# Variants of a nanobody against a CYTH domain-containing protein

The target, a CYTH domain-containing protein from Mycetocola: MFDQASLGLPSEQASFNALGQALYVLIQPGDTRIEYEVNLLHGVGFARTRVFTPAGQKEHKGERYESITTPFAVLKSAQDLRAACYREGNGTWFSAKIVVTAQGSASAEYNYDTEPEGFPGDVVTDPAAYVEDQEFFPRNLSAQPEWLRQRLAEGQASIEASGNKRERR

The starting nanobody: QLQLVESGGGLVQAGGSMRLSCAASGTIADGYVGWHRQAPGKQRELVAKIFLDTTRYDDSVKGRFTISRDNTKNTVYLQMNSLKVEDTAVYYCAARYQDDDNRRYWGQGTQVTVSS

The site spanned the target's strands and loop from Leu40 to Arg50, a loop around Thr69, and a helix bearing Phe72, Leu75 and Lys76, with charged residues at the margins. The binder's CDR2 lay against the Gly43 region and the helix, and its CDR3 against target Phe46 and Thr69. Numbering is sequential along each chain.

All structures were modelled, and whether a swap strengthened, weakened or maintained binding was assessed by computation rather than measurement. Every swap was made in the binder and compared with the baseline, the best design up to that point.

## Trial 1. Asp100Pro + Arg104Tyr

This CDR3 pair was predicted to be strongly deleterious. Asp100 had formed a salt bridge with target Lys58 and a hydrogen bond with target Tyr65, whereas Arg104 only grazed target Val123. The variant could not be placed reliably. Losing the carboxylate was a plausible cause, though the swaps were not separated.

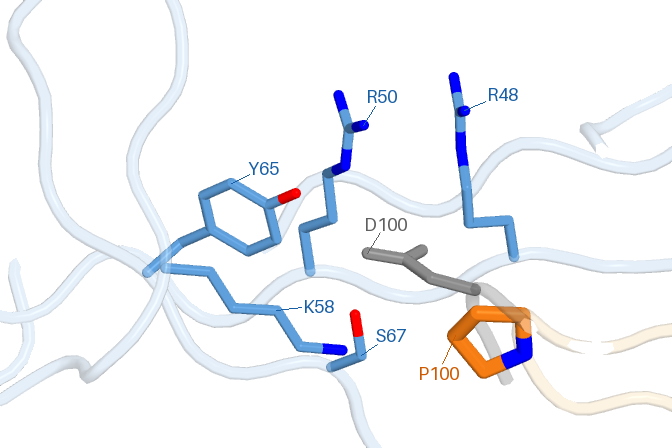
Asp100Pro, with the old side chain gray, the new one orange, and target residues including Lys58 and Tyr65 blue. Dashes in these pictures mark polar contacts in a single prediction; the discussion ignores those that don't recur across predictions.

## Trial 2. Leu52Arg

This CDR2 swap was expected to hurt badly. Leucine had rested on Phe72, Leu75, Lys76 and Gln79 of the target helix, and arginine gave no dependable model. A positive charge probably suited neither the hydrophobic patch nor its neighbouring lysine.

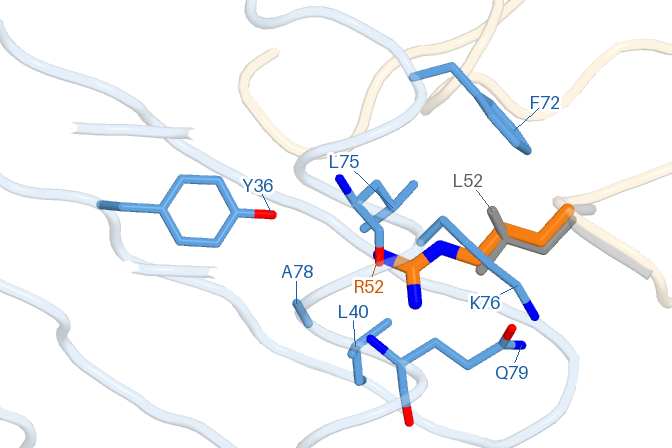
Leu52Arg overlaid on the earlier pose, near target Phe72, Leu75 and Lys76.

## Trial 3. Gln98Lys + Arg104Gln

Together, these swaps were predicted to be highly deleterious. Gln98 had lain against target Phe46 and Ala47, hydrogen-bonding to the latter's backbone, while Arg104 made little contact. No convincing complex emerged, possibly because lysine was costly to bury there, although either swap could have contributed.

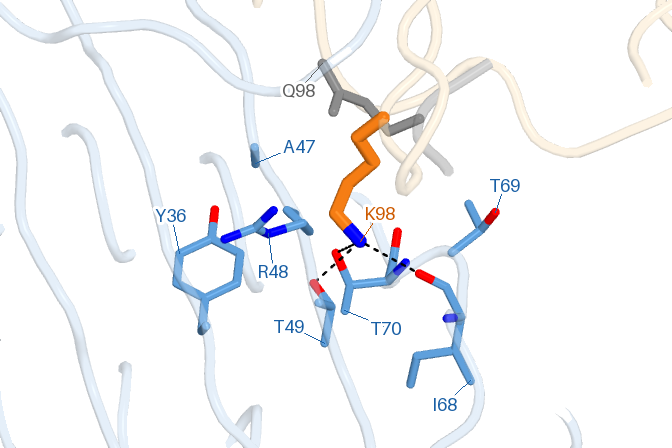
Gln98Lys near target Ala47, Arg48 and Thr69.

## Trial 4. Gln98Tyr

Tyrosine here was predicted to be beneficial, and the variant became the baseline. The ring kept contact with target Phe46 and Ala47 and also reached Gly45 and Leu75. Glutamine's hydrogen bonds gave way to one with the target's Gly45 backbone and a main-chain bond with its Thr70. Binder Lys49 and Asn102 gained bonds to the backbones of target Gly43 and Ala47, respectively. Tyrosine seemed to cover more nonpolar surface while still offering a polar tip.

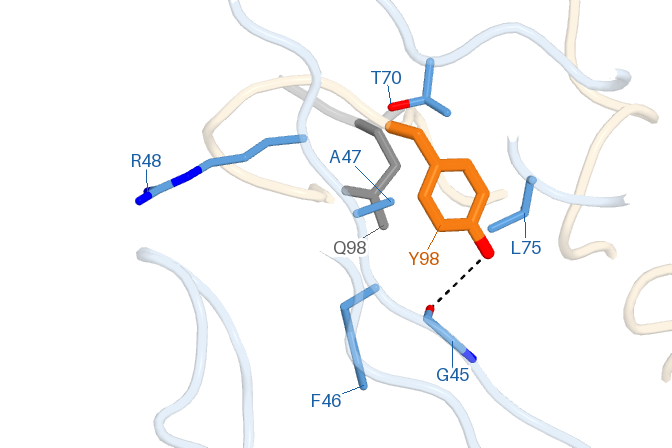
Gln98Tyr among target Gly45, Phe46, Thr70 and Leu75.

## Trial 5. Asp30Met + Arg56His

This pair was expected to help, and both swaps were carried forward. In CDR1, Asp30 had touched target Phe72. Methionine found no lasting partner, but binder Ala29 and Arg69 now met that ring. In CDR2, histidine gave up arginine's salt bridge with target Glu132, and Lys49 lost its hydrogen bond. Rearranged packing around Phe72 may have outweighed these losses, but neither swap could be credited alone.

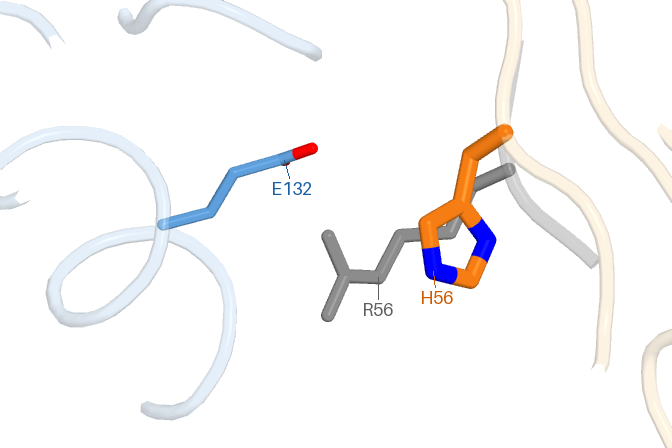
Arg56His beside target Glu132.

## Trial 6. Arg96His + Tyr98Arg

The combination was predicted to be deleterious. Arg96 had leaned on target Phe46, which histidine hardly reached. Arg98 still met that ring but lacked tyrosine's contacts with target Gly45, Thr70 and Leu75, and binder Asn102 lost its hold on target Phe46 and Ala47. Gains elsewhere, including a salt bridge from binder Asp59 to target Arg166, apparently did not offset the looser CDR3.

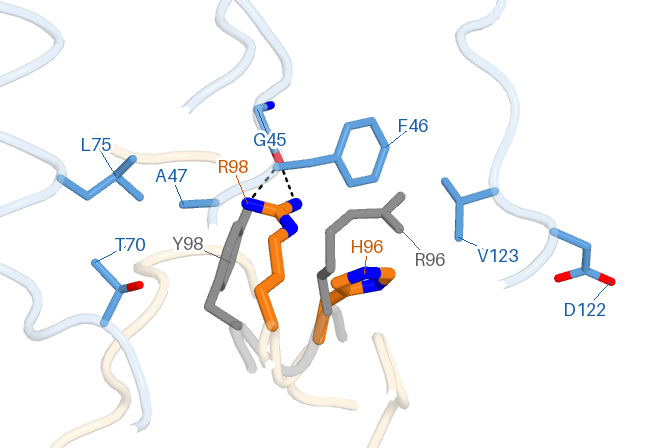
Arg96His + Tyr98Arg near target Phe46, Leu75 and Val123.

## Trial 7. Phe51Leu

Leucine at this CDR2 position was expected to hurt severely. Phenylalanine had covered target Leu40, Gly43, Val44 and Gly45, and the variant had no trustworthy placement. Glycines leave the backbone accessible, so a flat ring probably fitted this surface better than a smaller, branched side chain.

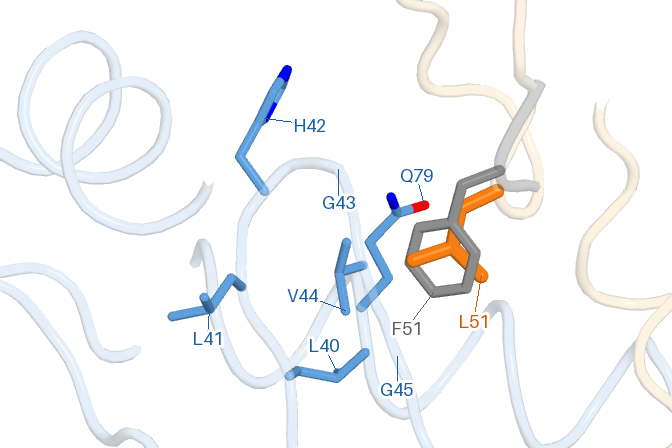
Phe51Leu beside the target segment from Leu40 to Gly45.

## Trial 8. Leu52Glu + Asp53Thr

These adjacent swaps were predicted to be strongly deleterious. They replaced both the leucine on the target helix and the aspartate paired with target Lys76, leaving the binding mode uncertain. Glutamate could in principle have paired with that lysine, but a charge on the hydrophobic patch was probably costly.

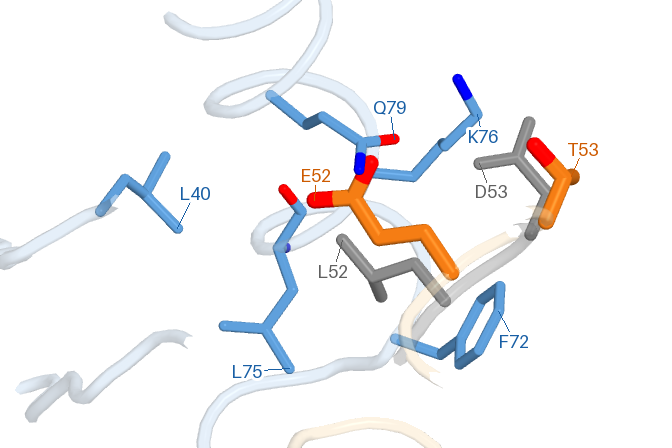
Leu52Glu + Asp53Thr overlaid on the earlier pose, near target Phe72 and Lys76.

## Trial 9. Leu52Ile + Asp101Pro

The pair was expected to hurt greatly. Isoleucine retained leucine's partners on the helix, and proline met target Phe46 and Asp122, whereas Asp101 had made only glancing contacts. However, binder Tyr97 lost its hydrogen bond to target Thr69, and binder Tyr98 lost those to target Gly45 and Thr70. Proline may have distorted CDR3, though a cost from isoleucine could not be excluded.

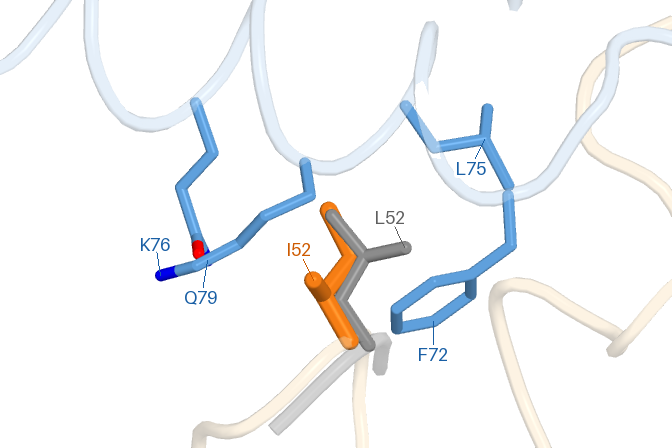
Leu52Ile against target Phe72, Leu75, Lys76 and Gln79.

## Trial 10. Lys49Trp

This swap was predicted to be neutral and was not retained. Lysine, in CDR2, had only brushed target Gly43 and Glu132, while tryptophan hydrogen-bonded to the Gly43 backbone. The position appeared to have room for a large ring without rewarding it.

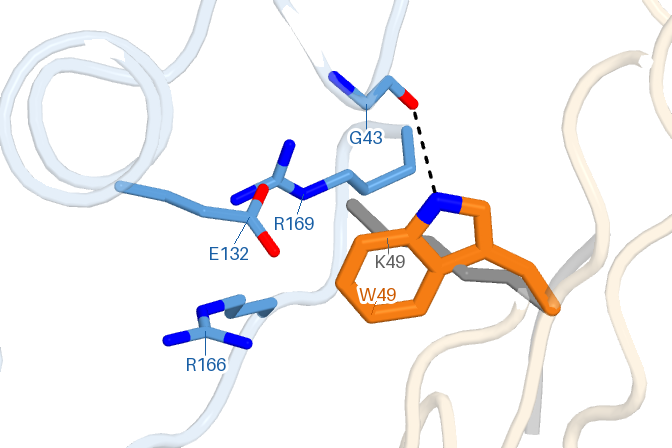
Lys49Trp near target Gly43, Glu132 and Arg169.

## Trial 11. Leu52Gly

Removing this side chain was predicted to be highly deleterious. Glycine scarcely reached target Phe72, Leu75 and Gln79, and binder Tyr98 also lost contact with target Leu75. New contacts from binder Ala29 and Phe51 seemed unable to replace leucine's nonpolar bulk, and glycine may also have loosened the loop.

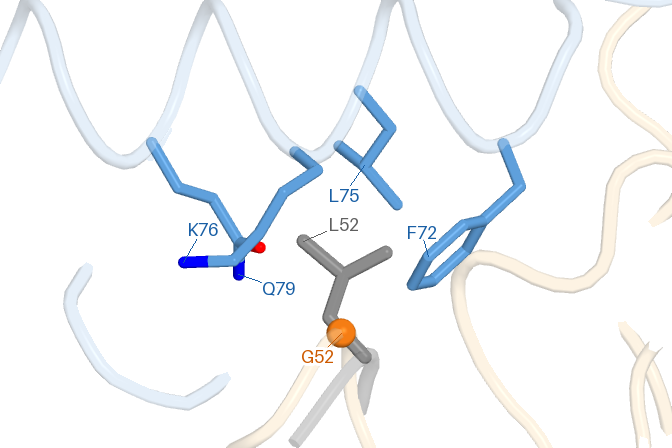
Leu52Gly facing target Phe72, Leu75 and Gln79.

## Trial 12. Phe51Met + Tyr98Leu

Replacing both aromatics was expected to hurt badly. The rings had flanked target Gly45, with Phe51 extending to target Leu40 and Tyr98 to target Phe46 and Leu75. No reliable complex was obtained, suggesting that hydrophobicity alone was insufficient at one or both positions.

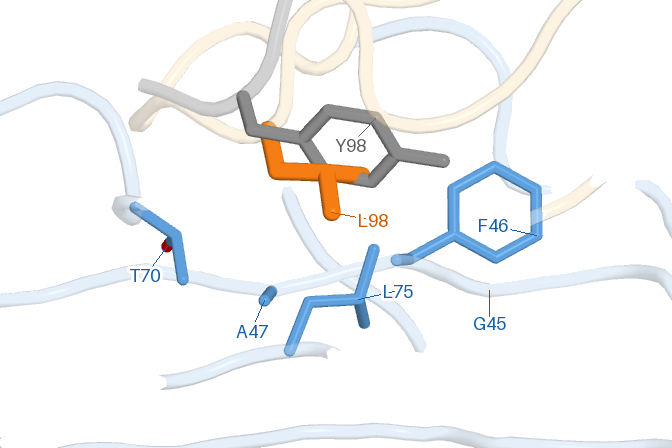
Tyr98Leu near target Gly45, Phe46 and Leu75.

## Trial 13. Asp100Lys

This charge reversal was predicted to be severely deleterious. In the baseline, aspartate formed salt bridges with target Arg50 and Lys58 and a hydrogen bond with target Ser67. The variant could not be positioned with confidence. Repulsion was a likely cause, and a need for an acid here would also fit trial 1.

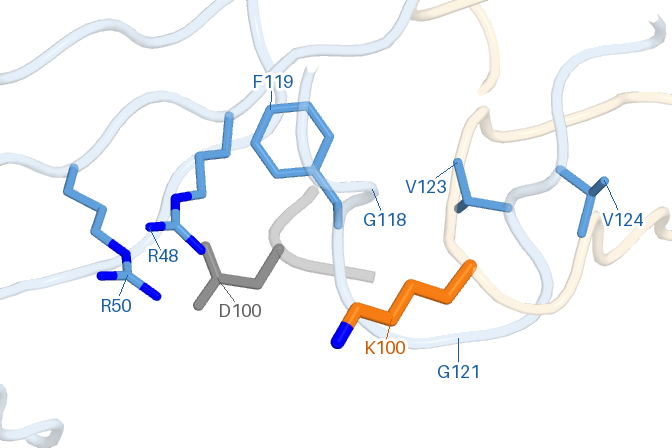
Asp100Lys overlaid on the earlier pose, near target Arg48, Arg50 and Phe119.

## Trial 14. Gly31Phe + Tyr98Phe

These swaps were expected to hurt considerably. Gly31, in CDR1, had sat just within reach of target Phe72 and Leu75, yet its replacement made no persistent contact. Phe98 kept target Phe46 but lost Leu75 and the hydrogen bonds to Gly45 and Thr70. The missing hydroxyl, crowding by the new CDR1 ring, or both could have been responsible.

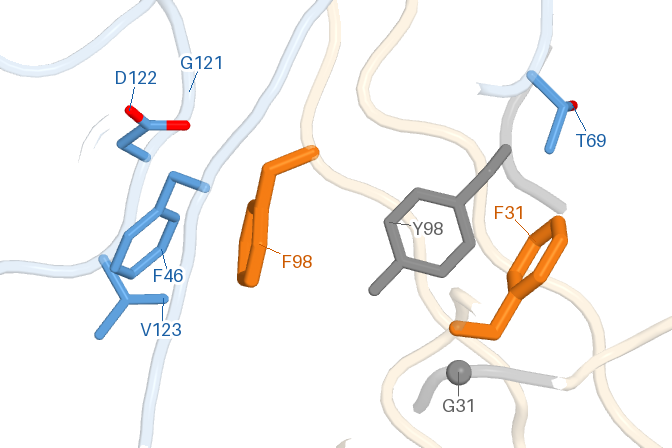
Gly31Phe + Tyr98Phe, with the old binder overlaid on the new pose, near target Phe46, Thr69 and Asp122.

## Trial 15. Lys49Asp

This charge reversal was predicted to be beneficial and entered the baseline. Faint contacts with target Gly43 and Glu132 gave way to faint ones with target Arg168 and Arg169. Binder Tyr32 now met target Arg169 and binder Asp58 paired with target Lys165, although Leu52 lost contact with target Lys76. Aspartate formed no salt bridge itself, so it may have acted through broader attraction to the target's basic C-terminal stretch.

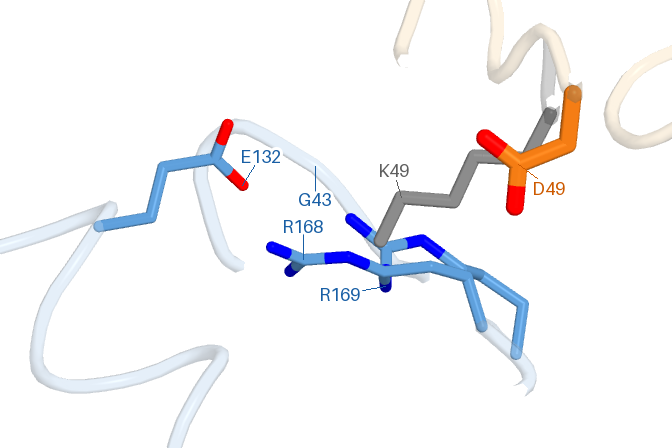
Lys49Asp near target Glu132, Arg168 and Arg169.

## Trial 16. Leu52Trp

The larger side chain was expected to hurt greatly. The binder shifted, and tryptophan left target Phe72 and Gln79 for Leu40 and the Gly43 to Gly45 stretch, where binder Phe51 lost most of its contacts. The indole was probably too bulky for leucine's place, and its new hydrogen bond to the target's Gly45 backbone did not compensate.

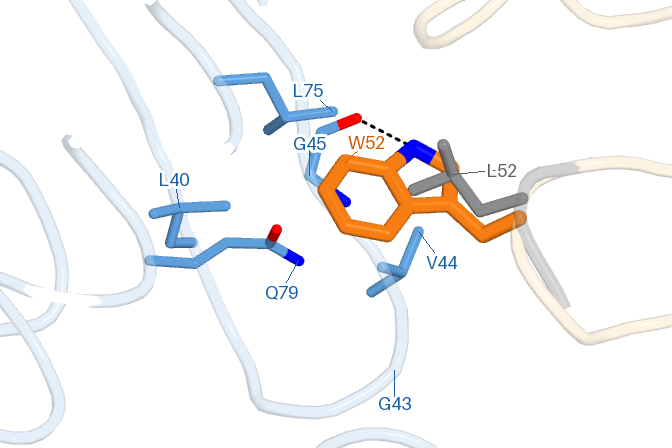
Leu52Trp, with the old binder overlaid on the new pose, near target Leu40, Gly45 and Leu75.

## Trial 17. Tyr98Ser

Serine was predicted to be deleterious. In this baseline, tyrosine lay against target Phe46, Thr70 and Leu75, with main-chain hydrogen bonds to Thr70. Serine touched only target Ala47, to which binder Asn102 lost its hydrogen bond. A hydroxyl without the ring apparently could not span strand and helix.

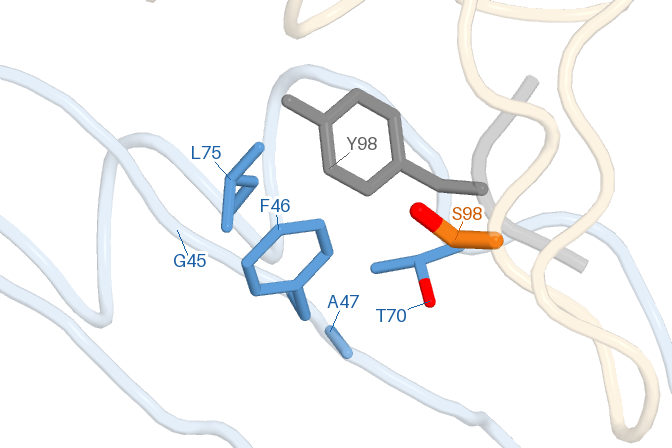
Tyr98Ser among target Phe46, Ala47, Thr70 and Leu75.

## The best design and the target's preferences

The best design carried Asp30Met + Lys49Asp + Arg56His + Gln98Tyr. It was predicted to bind far better than the start, with a confidently modelled interface.

Its sequence: QLQLVESGGGLVQAGGSMRLSCAASGTIAMGYVGWHRQAPGKQRELVADIFLDTTHYDDSVKGRFTISRDNTKNTVYLQMNSLKVEDTAVYYCAARYYDDDNRRYWGQGTQVTVSS

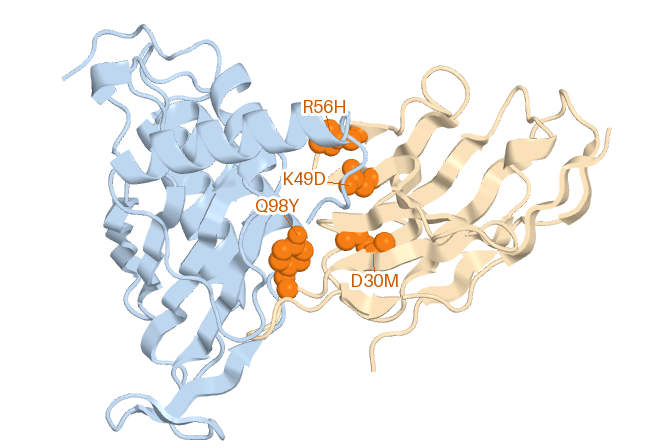
The final complex, with the target pale blue, the binder pale orange, and side chains that differ from the start as orange spheres.

The predictions favored a closely fitted core built on three binder positions: phenylalanine at 51 over the target's glycine-containing stretch, leucine at 52 on its helix, and tyrosine at 98 between its Phe46 and Leu75. Around that core they favored acids facing basic target residues, with Asp100 at target Arg50 and Lys58, and Asp49 near the target's terminal arginines. Binder Asp53 paired with target Lys76 but was never varied alone, and Met30 and His56 were supported only as a pair.

They disfavored charge, glycine or a bulky ring at binder position 52, leucine at 51, serine at 98 and lysine at 100. Prolines in CDR3 and basic residues at 98 also fared poorly, though these were tested only alongside other swaps.